# Fitting a minibinder to a PPC domain, round by round

The target is a PPC domain-containing protein from the Parcubacteria group. Its binding site spans a helical stretch, several strands and a short loop, mixing greasy patches with charged side chains and exposed backbone.

Target sequence: MRVIHQSNNTHVLAWDRGEEVLLGFREYLARQNIRAGHLTGLGAAESLEIAFYNLATKEYERRKTNYDVEILSLVGNVALMEGAPVIHMHGTFGKRDFLAFGGHIFSIVAAGACEIHLTELDGIMQREYDESTGLNLLCGMR

The starting minibinder has 66 residues: SEEDKKAIEMAEDLFNGGYSGKFTKEKAKKALKAAKKDPKKYPTAILLLKMAIKHMEEKEEAKKKQ

A model of the two together, with the target as the first chain:
């Protein structure tokens, strides 16, 4: 992972071919003490693990892919859970035949490149467990 | 062991926003113990789990002083 740009509250990060995106991204967030943020991204992936959350079963339905796709969009946020950074990111991907698919992201291995623009927010965002969904949701301000 | 692998997987899924469940100090300590058996493989998980455990313990100590 390479830091392409960093100023004030803006971070531009890039992953090269064969690099797993979320591992390096989590480490960067922790070392930079990033406690709240919004992210967007694009690029290409050679493999993915994505999911759909089934609210009835309270389980993720996971799928792995091992073929090249375009990363049409990455959208997500960064928040703290018990003081540690958590990435919540969804993506849309384009297949070679131009059909699109997407879901919650567990893993991305970059193909040509994967590029993320991270904007830090002031203050802290936190996640806490919500019994009704079974998910760790963003906490509202009081 | 298989329980060690599940504990580490829970922690990694959690930090990717993909864990459906309550994150407790007990689960965090179990995952940390498992990850420390192979620290070269799980350096990021160890880092994040230590941050979380420290935070939980600091919260508990603050409550004891009230």
């Amino acid at each position: 992972m390479r830091v392409i740009h960093q100023s004030n509250n803006t971070h531009v990060l890039a992953w090269d071919r064969g690099e797993e995106v979320l591992l390096g991204f989590r480490e960067y967030l922790a070392r930079q003490n990033i406690r709240a943020g919004h992210l967007t991204g694009l690029g290409a992936a050679e493999s993915l693990e994505i999911a759909f959350y089934n609210l009835a079963t309270k389980e993720y339905e996971r799928r792995k892919t091992n073929y090249d796709v375009e990363i049409l969009s990455l959208v997500g946020n960064v928040a703290l859970m018990e003081g540690a950074p958590v990435i919540h990111m969804h993506g849309t991907f384009g297949k070679r035949d131009f059909l699109a698919f997407g879901g919650h992201i567990f893993s991305i291995v970059a193909a040509g490149a994967c590029e993320i623009h991270l904007t830090e927010l002031d203050g802290i965002m936190q996640r806490e467990y919500d019994e009704s969904t079974g998910l760790n949701l963003l906490c509202g301000m009081r | 062991s298989e329980e060690d692998k599940k504990a580490i997987e829970m922690a990694e899924d959690l930090f990717n926003g993909g864990y459906s469940g309550k994150f407790t100090k007990e689960k965090a300590k179990k995952a940390l113990k498992a990850a420390k058996k192979d620290p070269k493989k799980y350096p990021t998980a160890i880092l994040l789990l230590k941050m979380a455990i420290k935070h939980m313990e600091e919260k508990e100590e603050a409550k004891k002083k009230q």

None of these binders has been made or tested, so every structure and outcome is a computed prediction. Each round modifies the baseline, the best design so far. Target residues are labelled as such; all others belong to the binder.

## Round 1: H55S

H55, in the binder's third helix, rests against target E82 and G83. H55S renders the binder less potent in the prediction. Serine only grazes those residues, and is probably too short to cover their loop.

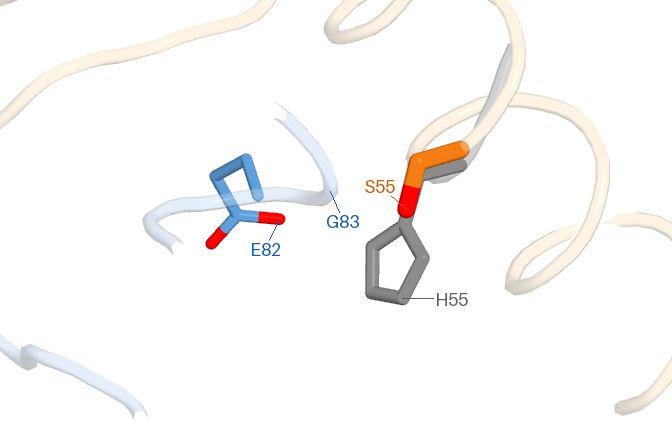
H55S beside target E82 and G83, with the old side chain gray, the new one orange and target residues blue. In every panel, a dashed line is a polar contact in that particular model; only those that persist from model to model count as bonds in the text.

## Round 2: L14M/G18D/S20R

L14, in the first helix, touches target M81. In the following loop, G18 makes only glancing contact, while S20 meets target Y53 and hydrogen-bonds to the backbone of target K58. The predicted effect on binding is strongly unfavorable.

D18 and R20 form salt bridges with target R62 and E59 respectively, but R20 also sits near the like charge of target R62, and the bond to target K58 disappears. Repulsion may contribute, though no change is isolated.

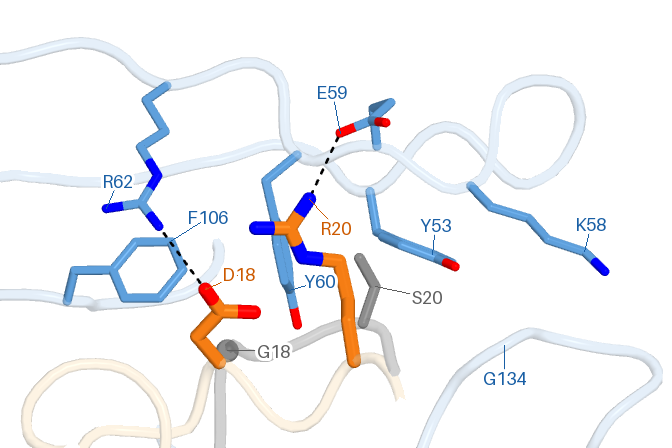
S20R and G18D among target Y53, K58, E59, Y60, R62 and F106.

## Round 3: G21W

The backbone of loop residue G21 hydrogen-bonds to target G134 and N136. If the binder takes on G21W, its engagement will likely be impaired. Only the bond to target N136 survives, suggesting that this close approach depends on glycine's small size or flexibility.

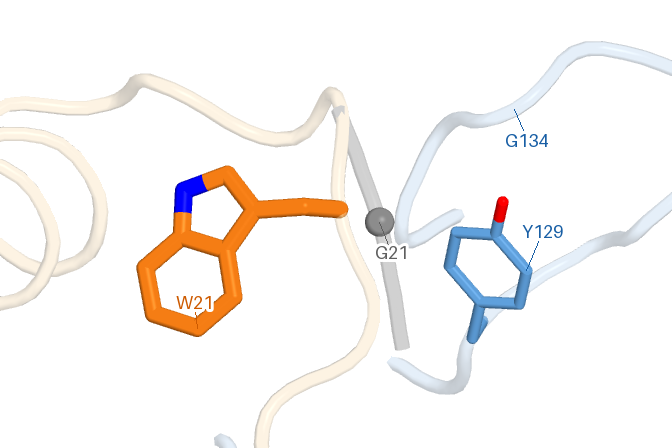
G21W near target Y129 and G134.

## Round 4: M56H

M56, in the third helix, lies against target E82. M56H leaves the binder much less potent in the model. Histidine hardly reaches that glutamate, and distant N16 loses contact with target L22 and H104. A shorter, stiffer side chain may let the whole binder shift.

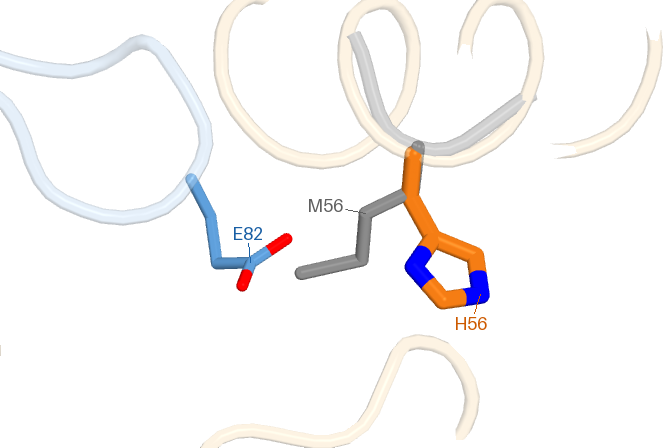
M56H beside target E82.

## Round 5: D13W/G18M/Y19W

D13, in the first helix, forms a salt bridge with target R62 and touches target F106. G18 skims the surface, and Y19's backbone bonds to target N136. The computed effect is unfavorable.

M18 reaches target Y60, but the salt bridge and Y19's bond vanish, along with N16's bonds to target H104 and F106. Together, the changes seem to trade valuable polar links for bulk.

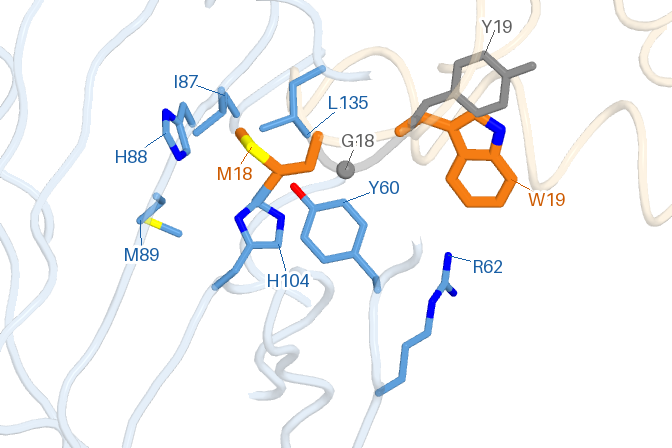
Y19W and G18M near target Y60, R62, H88 and H104.

## Round 6: E9Q/K22E/F23V

E9, in the first helix, has no lasting target contact. Loop residues K22 and F23 lean on target Y129 and M81 respectively. With these changes, engagement will likely be impaired.

Q9 brushes target R62 and E22 still meets target Y129, but V23 loses touch. The missing aromatic ring is a plausible cause, though this round cannot separate the changes.

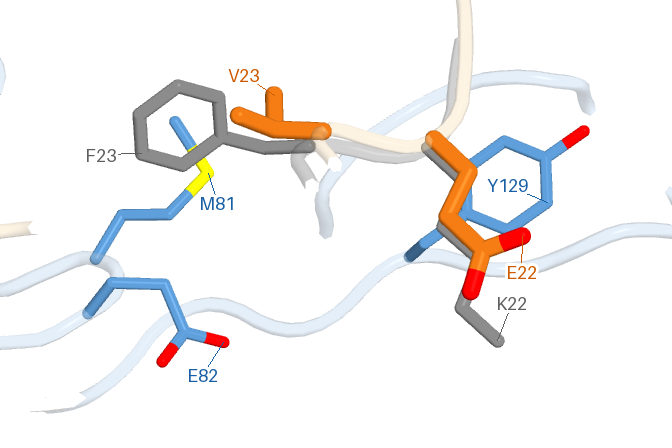
K22E and F23V near target M81, E82 and Y129.

## Round 7: K22G/L48I/K59H

K22 contacts target Y129. In the third helix, L48 sits against target R26 and P85, and K59 pairs with target E82. The combination is predicted to render the binder less potent.

G22 and H59 lose their partners, and I48 keeps only target P85. F15 gains contact with target M81 and V86, apparently too little to compensate.

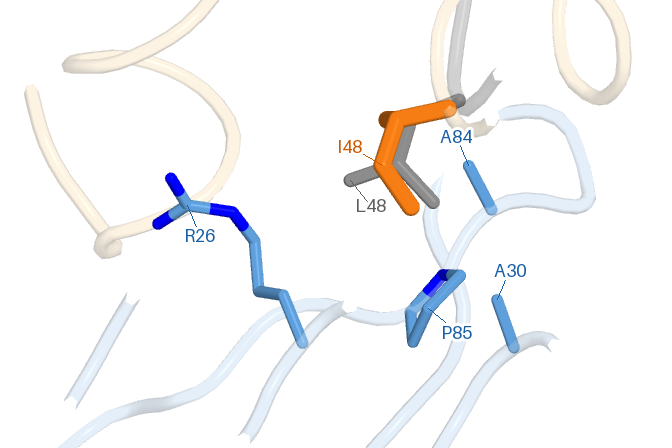
L48I among target R26, A30, A84 and P85.

## Round 8: M51F

M51, in the third helix, nestles against target A30 and A84. The modelled effect of M51F is unfavorable. Phenylalanine retains only target A30, so a flexible chain probably fits this patch better than a rigid ring.

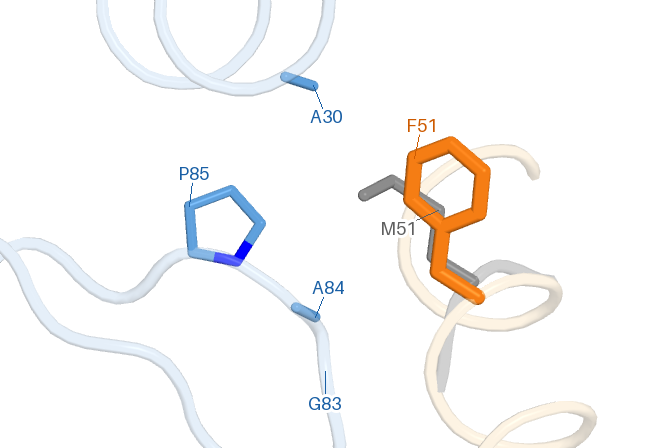
M51F near target A30, G83, A84 and P85.

## Round 9: L48N

L48 presses against target R26 and P85. If the binder takes on L48N, its engagement will likely be enhanced, and this becomes the baseline.

Asparagine hydrogen-bonds to target R26, which also gains a salt bridge from E12. Meanwhile L47 reaches target E27, and M51 picks up target P85. The arginine's charged tip appears better served by polar partners than by leucine.

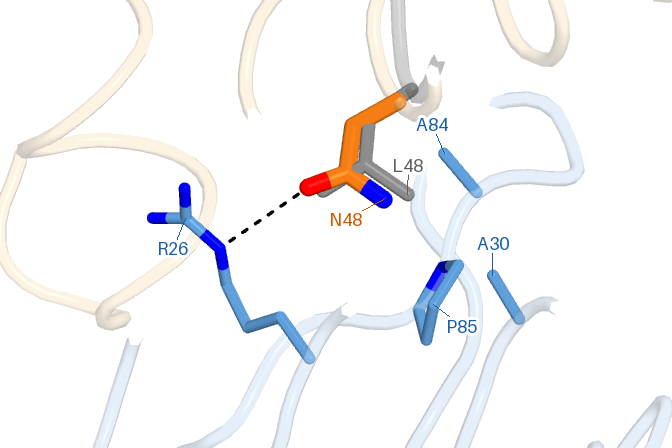
L48N among target R26, A30, A84 and P85.

## Round 10: Y19L

Y19 holds target N136 through its backbone. Y19L renders the binder far less potent in the prediction.

L19 actually adds contacts, including target Y60, H88, H104 and R127. However, E12's salt bridge, F15's backbone bond to target I87 and N16's bond to target H104 all break. Settling the loop here may pull the first helix out of place.

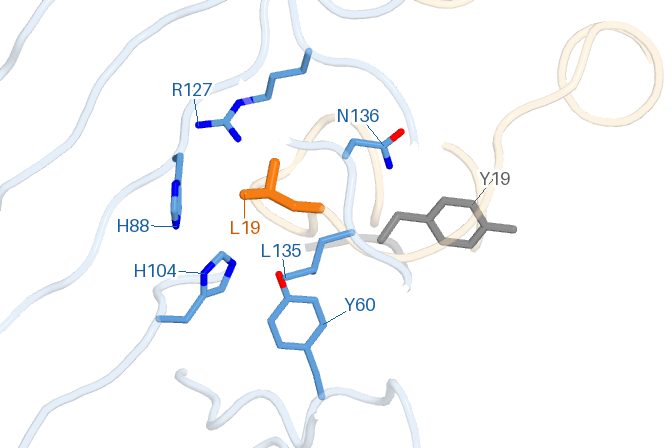
Y19L among target Y60, H88, H104, R127 and N136.

## Round 11: E9Q

E9 has no steady partner on the target. The predicted effect of E9Q alone is favorable, and it joins the baseline. Glutamine only brushes target R62, so the contacts do not explain the gain. It does suggest that round 6 suffered from its other changes.

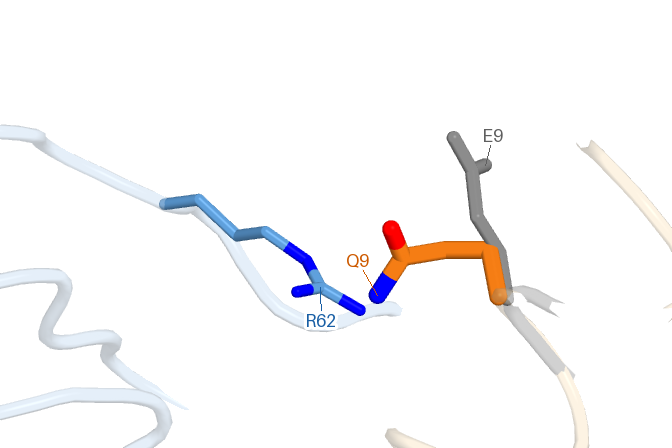
E9Q near target R62.

## Round 12: S20P/K29R/T44V

S20 touches target Y53 and bonds to the backbone of target K58. K29, in the second helix, has no regular contact, while T44, in the third, meets target L23, R26 and E27. With this set, engagement will likely be enhanced, and all three changes carry forward.

P20 gives up the hydrogen bond but lies against target Y53 and Y60. V44 keeps threonine's partners, and R29 stays clear. Proline may stiffen the loop and valine may suit the target leucine, but the credit cannot be divided.

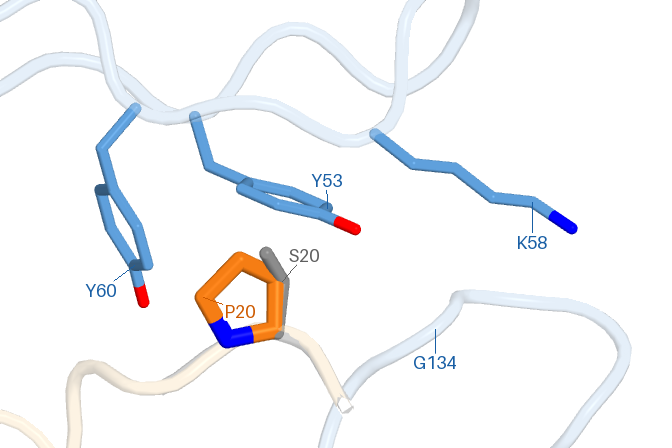
S20P near target Y53, K58, Y60 and G134.

## Round 13: N16V

N16, ending the first helix, touches target L22 and hydrogen-bonds with target H104 and F106. N16V leaves predicted potency about the same, so the baseline stays.

Valine replaces the bond to target F106 with nonpolar contact. G17 loses its bond to target I87 but gains one to target Y60. These trades seem to cancel.

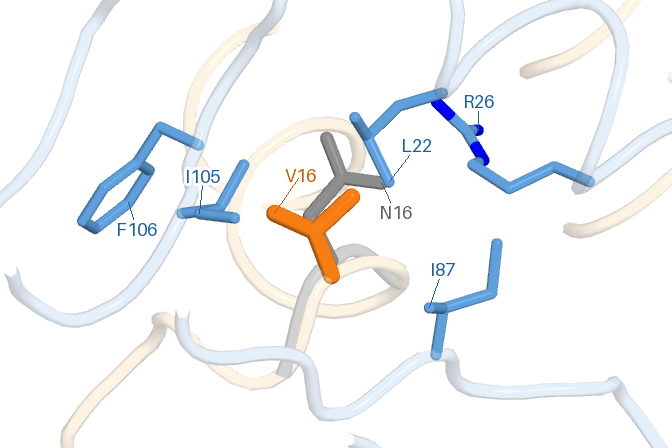
N16V among target L22, R26, I87, I105 and F106.

## Round 14: L14M/M51R/M56K

L14 now only skims target V86 and N136. M51 covers target A30, A84 and P85, and M56 meets target E82. The computed effect is strongly unfavorable.

K56 gains a salt bridge with target E82, but R51 swaps its nonpolar contacts for a bond to the backbone of target A30. E12 and F15 also lose target R26. Charge may be a poor fit for M51's patch, though the changes are not separated.

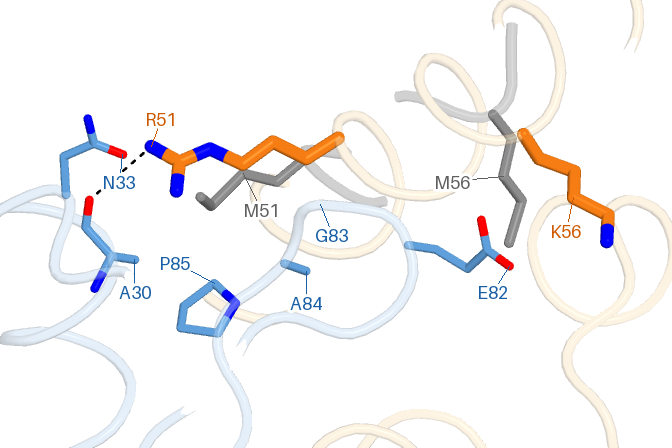
M51R and M56K near target A30, E82, A84 and P85.

## Round 15: N48L

N48 hydrogen-bonds to target R26. If the binder reverts to leucine, its engagement will likely be greatly impaired.

L48 still touches the arginine, but the hydrogen bond goes, as do E12's salt bridge and L47's contact with target E27. This mirrors round 9 and suggests that asparagine organizes its surroundings.

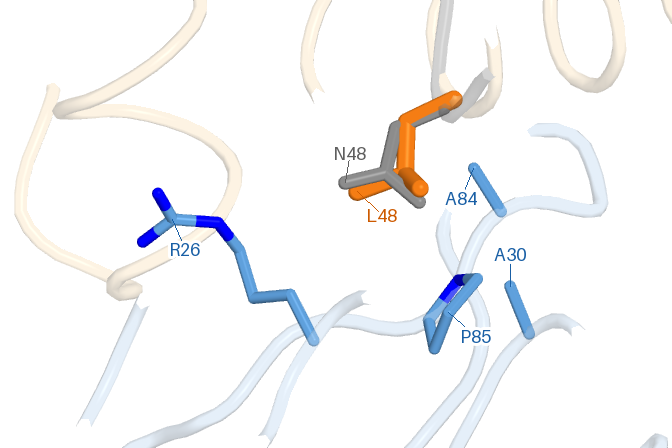
N48L among target R26, A30, A84 and P85.

## Round 16: K22L

K22 lies along target Y129. K22L renders the binder less potent in the model. Leucine keeps that contact, leaving no obvious explanation. Lysine's length or positive charge may matter, which would also fit the glutamate and glycine tried earlier.

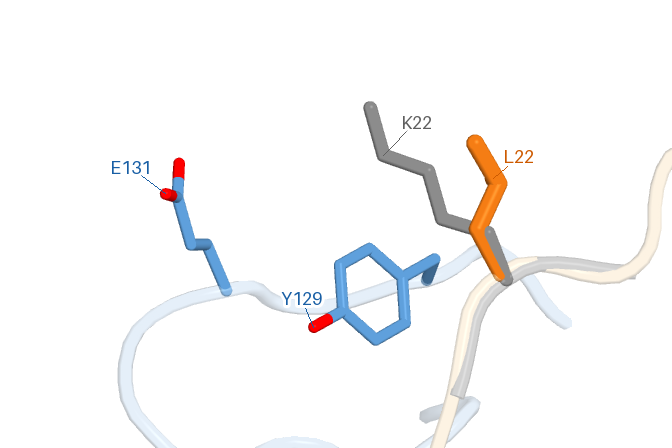
K22L near target Y129 and E131.

## Round 17: Y19K

Y19 makes its backbone bond to target N136. The predicted effect of Y19K is strongly unfavorable. Lysine loses the bond, and farther away F23's contact and H55's hydrogen bonds with target E82 disappear. As with leucine, the effects spread, hinting that tyrosine helps position the binder.

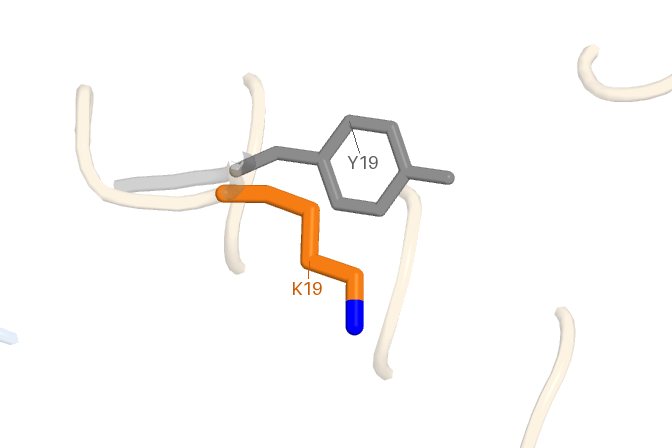
Y19K, with no target residue close enough to be drawn.

## Round 18: A11S/E12N/L47Y

In the first helix, A11 grazes target R26 and E12 forms a salt bridge with it. L47 sits against target E27 and A30. With these changes, engagement will likely be greatly impaired.

Both the salt bridge and N48's bond to target R26 vanish. Y47 keeps only target A30, and M51 slips off target A30 and P85. Lost charge and added bulk could both contribute.

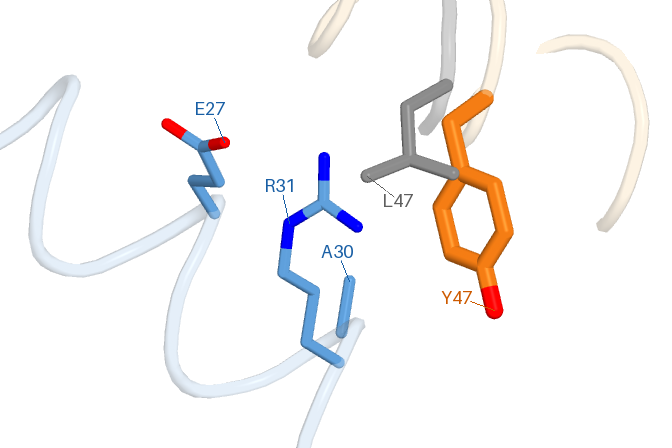
L47Y beside target E27, A30 and R31.

## Round 19: Y19F/F23W/V44N

Y19 bonds to target N136, F23 touches target M81 and E82, and V44 meets target L23, R26 and E27. The combination is predicted to render the binder far less potent.

F19 keeps its backbone bond and N44 hydrogen-bonds to target L23 and E27. However, W23 scarcely reaches its partners, and H55 loses its bonds to target E82. A loosened grip on that target loop may outweigh the new bonds.

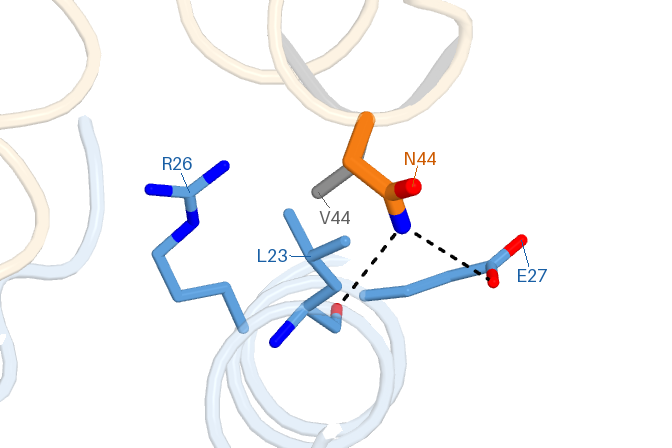
V44N beside target L23, R26 and E27.

## The best design

The round 12 design, carrying E9Q/S20P/K29R/T44V/L48N, is best overall. It is predicted to bind far better than the start, with a confidently modelled interface.

Final sequence: SEEDKKAIQMAEDLFNGGYPGKFTKEKARKALKAAKKDPKKYPVAILNLKMAIKHMEEKEEAKKKQ

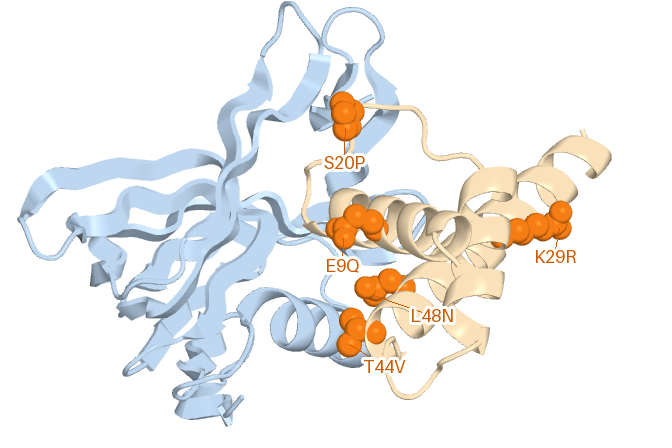
The final complex, with the target pale blue, the binder pale orange and side chains that differ from the start as orange spheres.

## What this target wants

The predictions most clearly favor polar partners for target R26: asparagine at binder position 48, supported by a salt bridge from E12. Around them, they favor nonpolar side chains at F15, V44 and L47, and flexible M51 over target A30, A84 and P85. H55, M56 and K59 surround target E82, with F23 alongside; reach appears to matter at 55 and 56.

Along the target's strands, the favored design relies on backbone bonds from F15, G17, Y19 and G21, plus D13's salt bridge with target R62. It keeps tyrosine at 19, glycine at 21 and lysine at 22, and sets P20 against target Y53 and Y60. Position 16 accepts asparagine or valine, and glutamine is preferred to glutamate at 9 for unclear reasons.

The predictions argue against leucine at 48, phenylalanine at 51, bulk at 21, and leucine or lysine at 19. New contacts deserve caution whenever they cost the existing bonds to target R26, E82 or the strand backbone.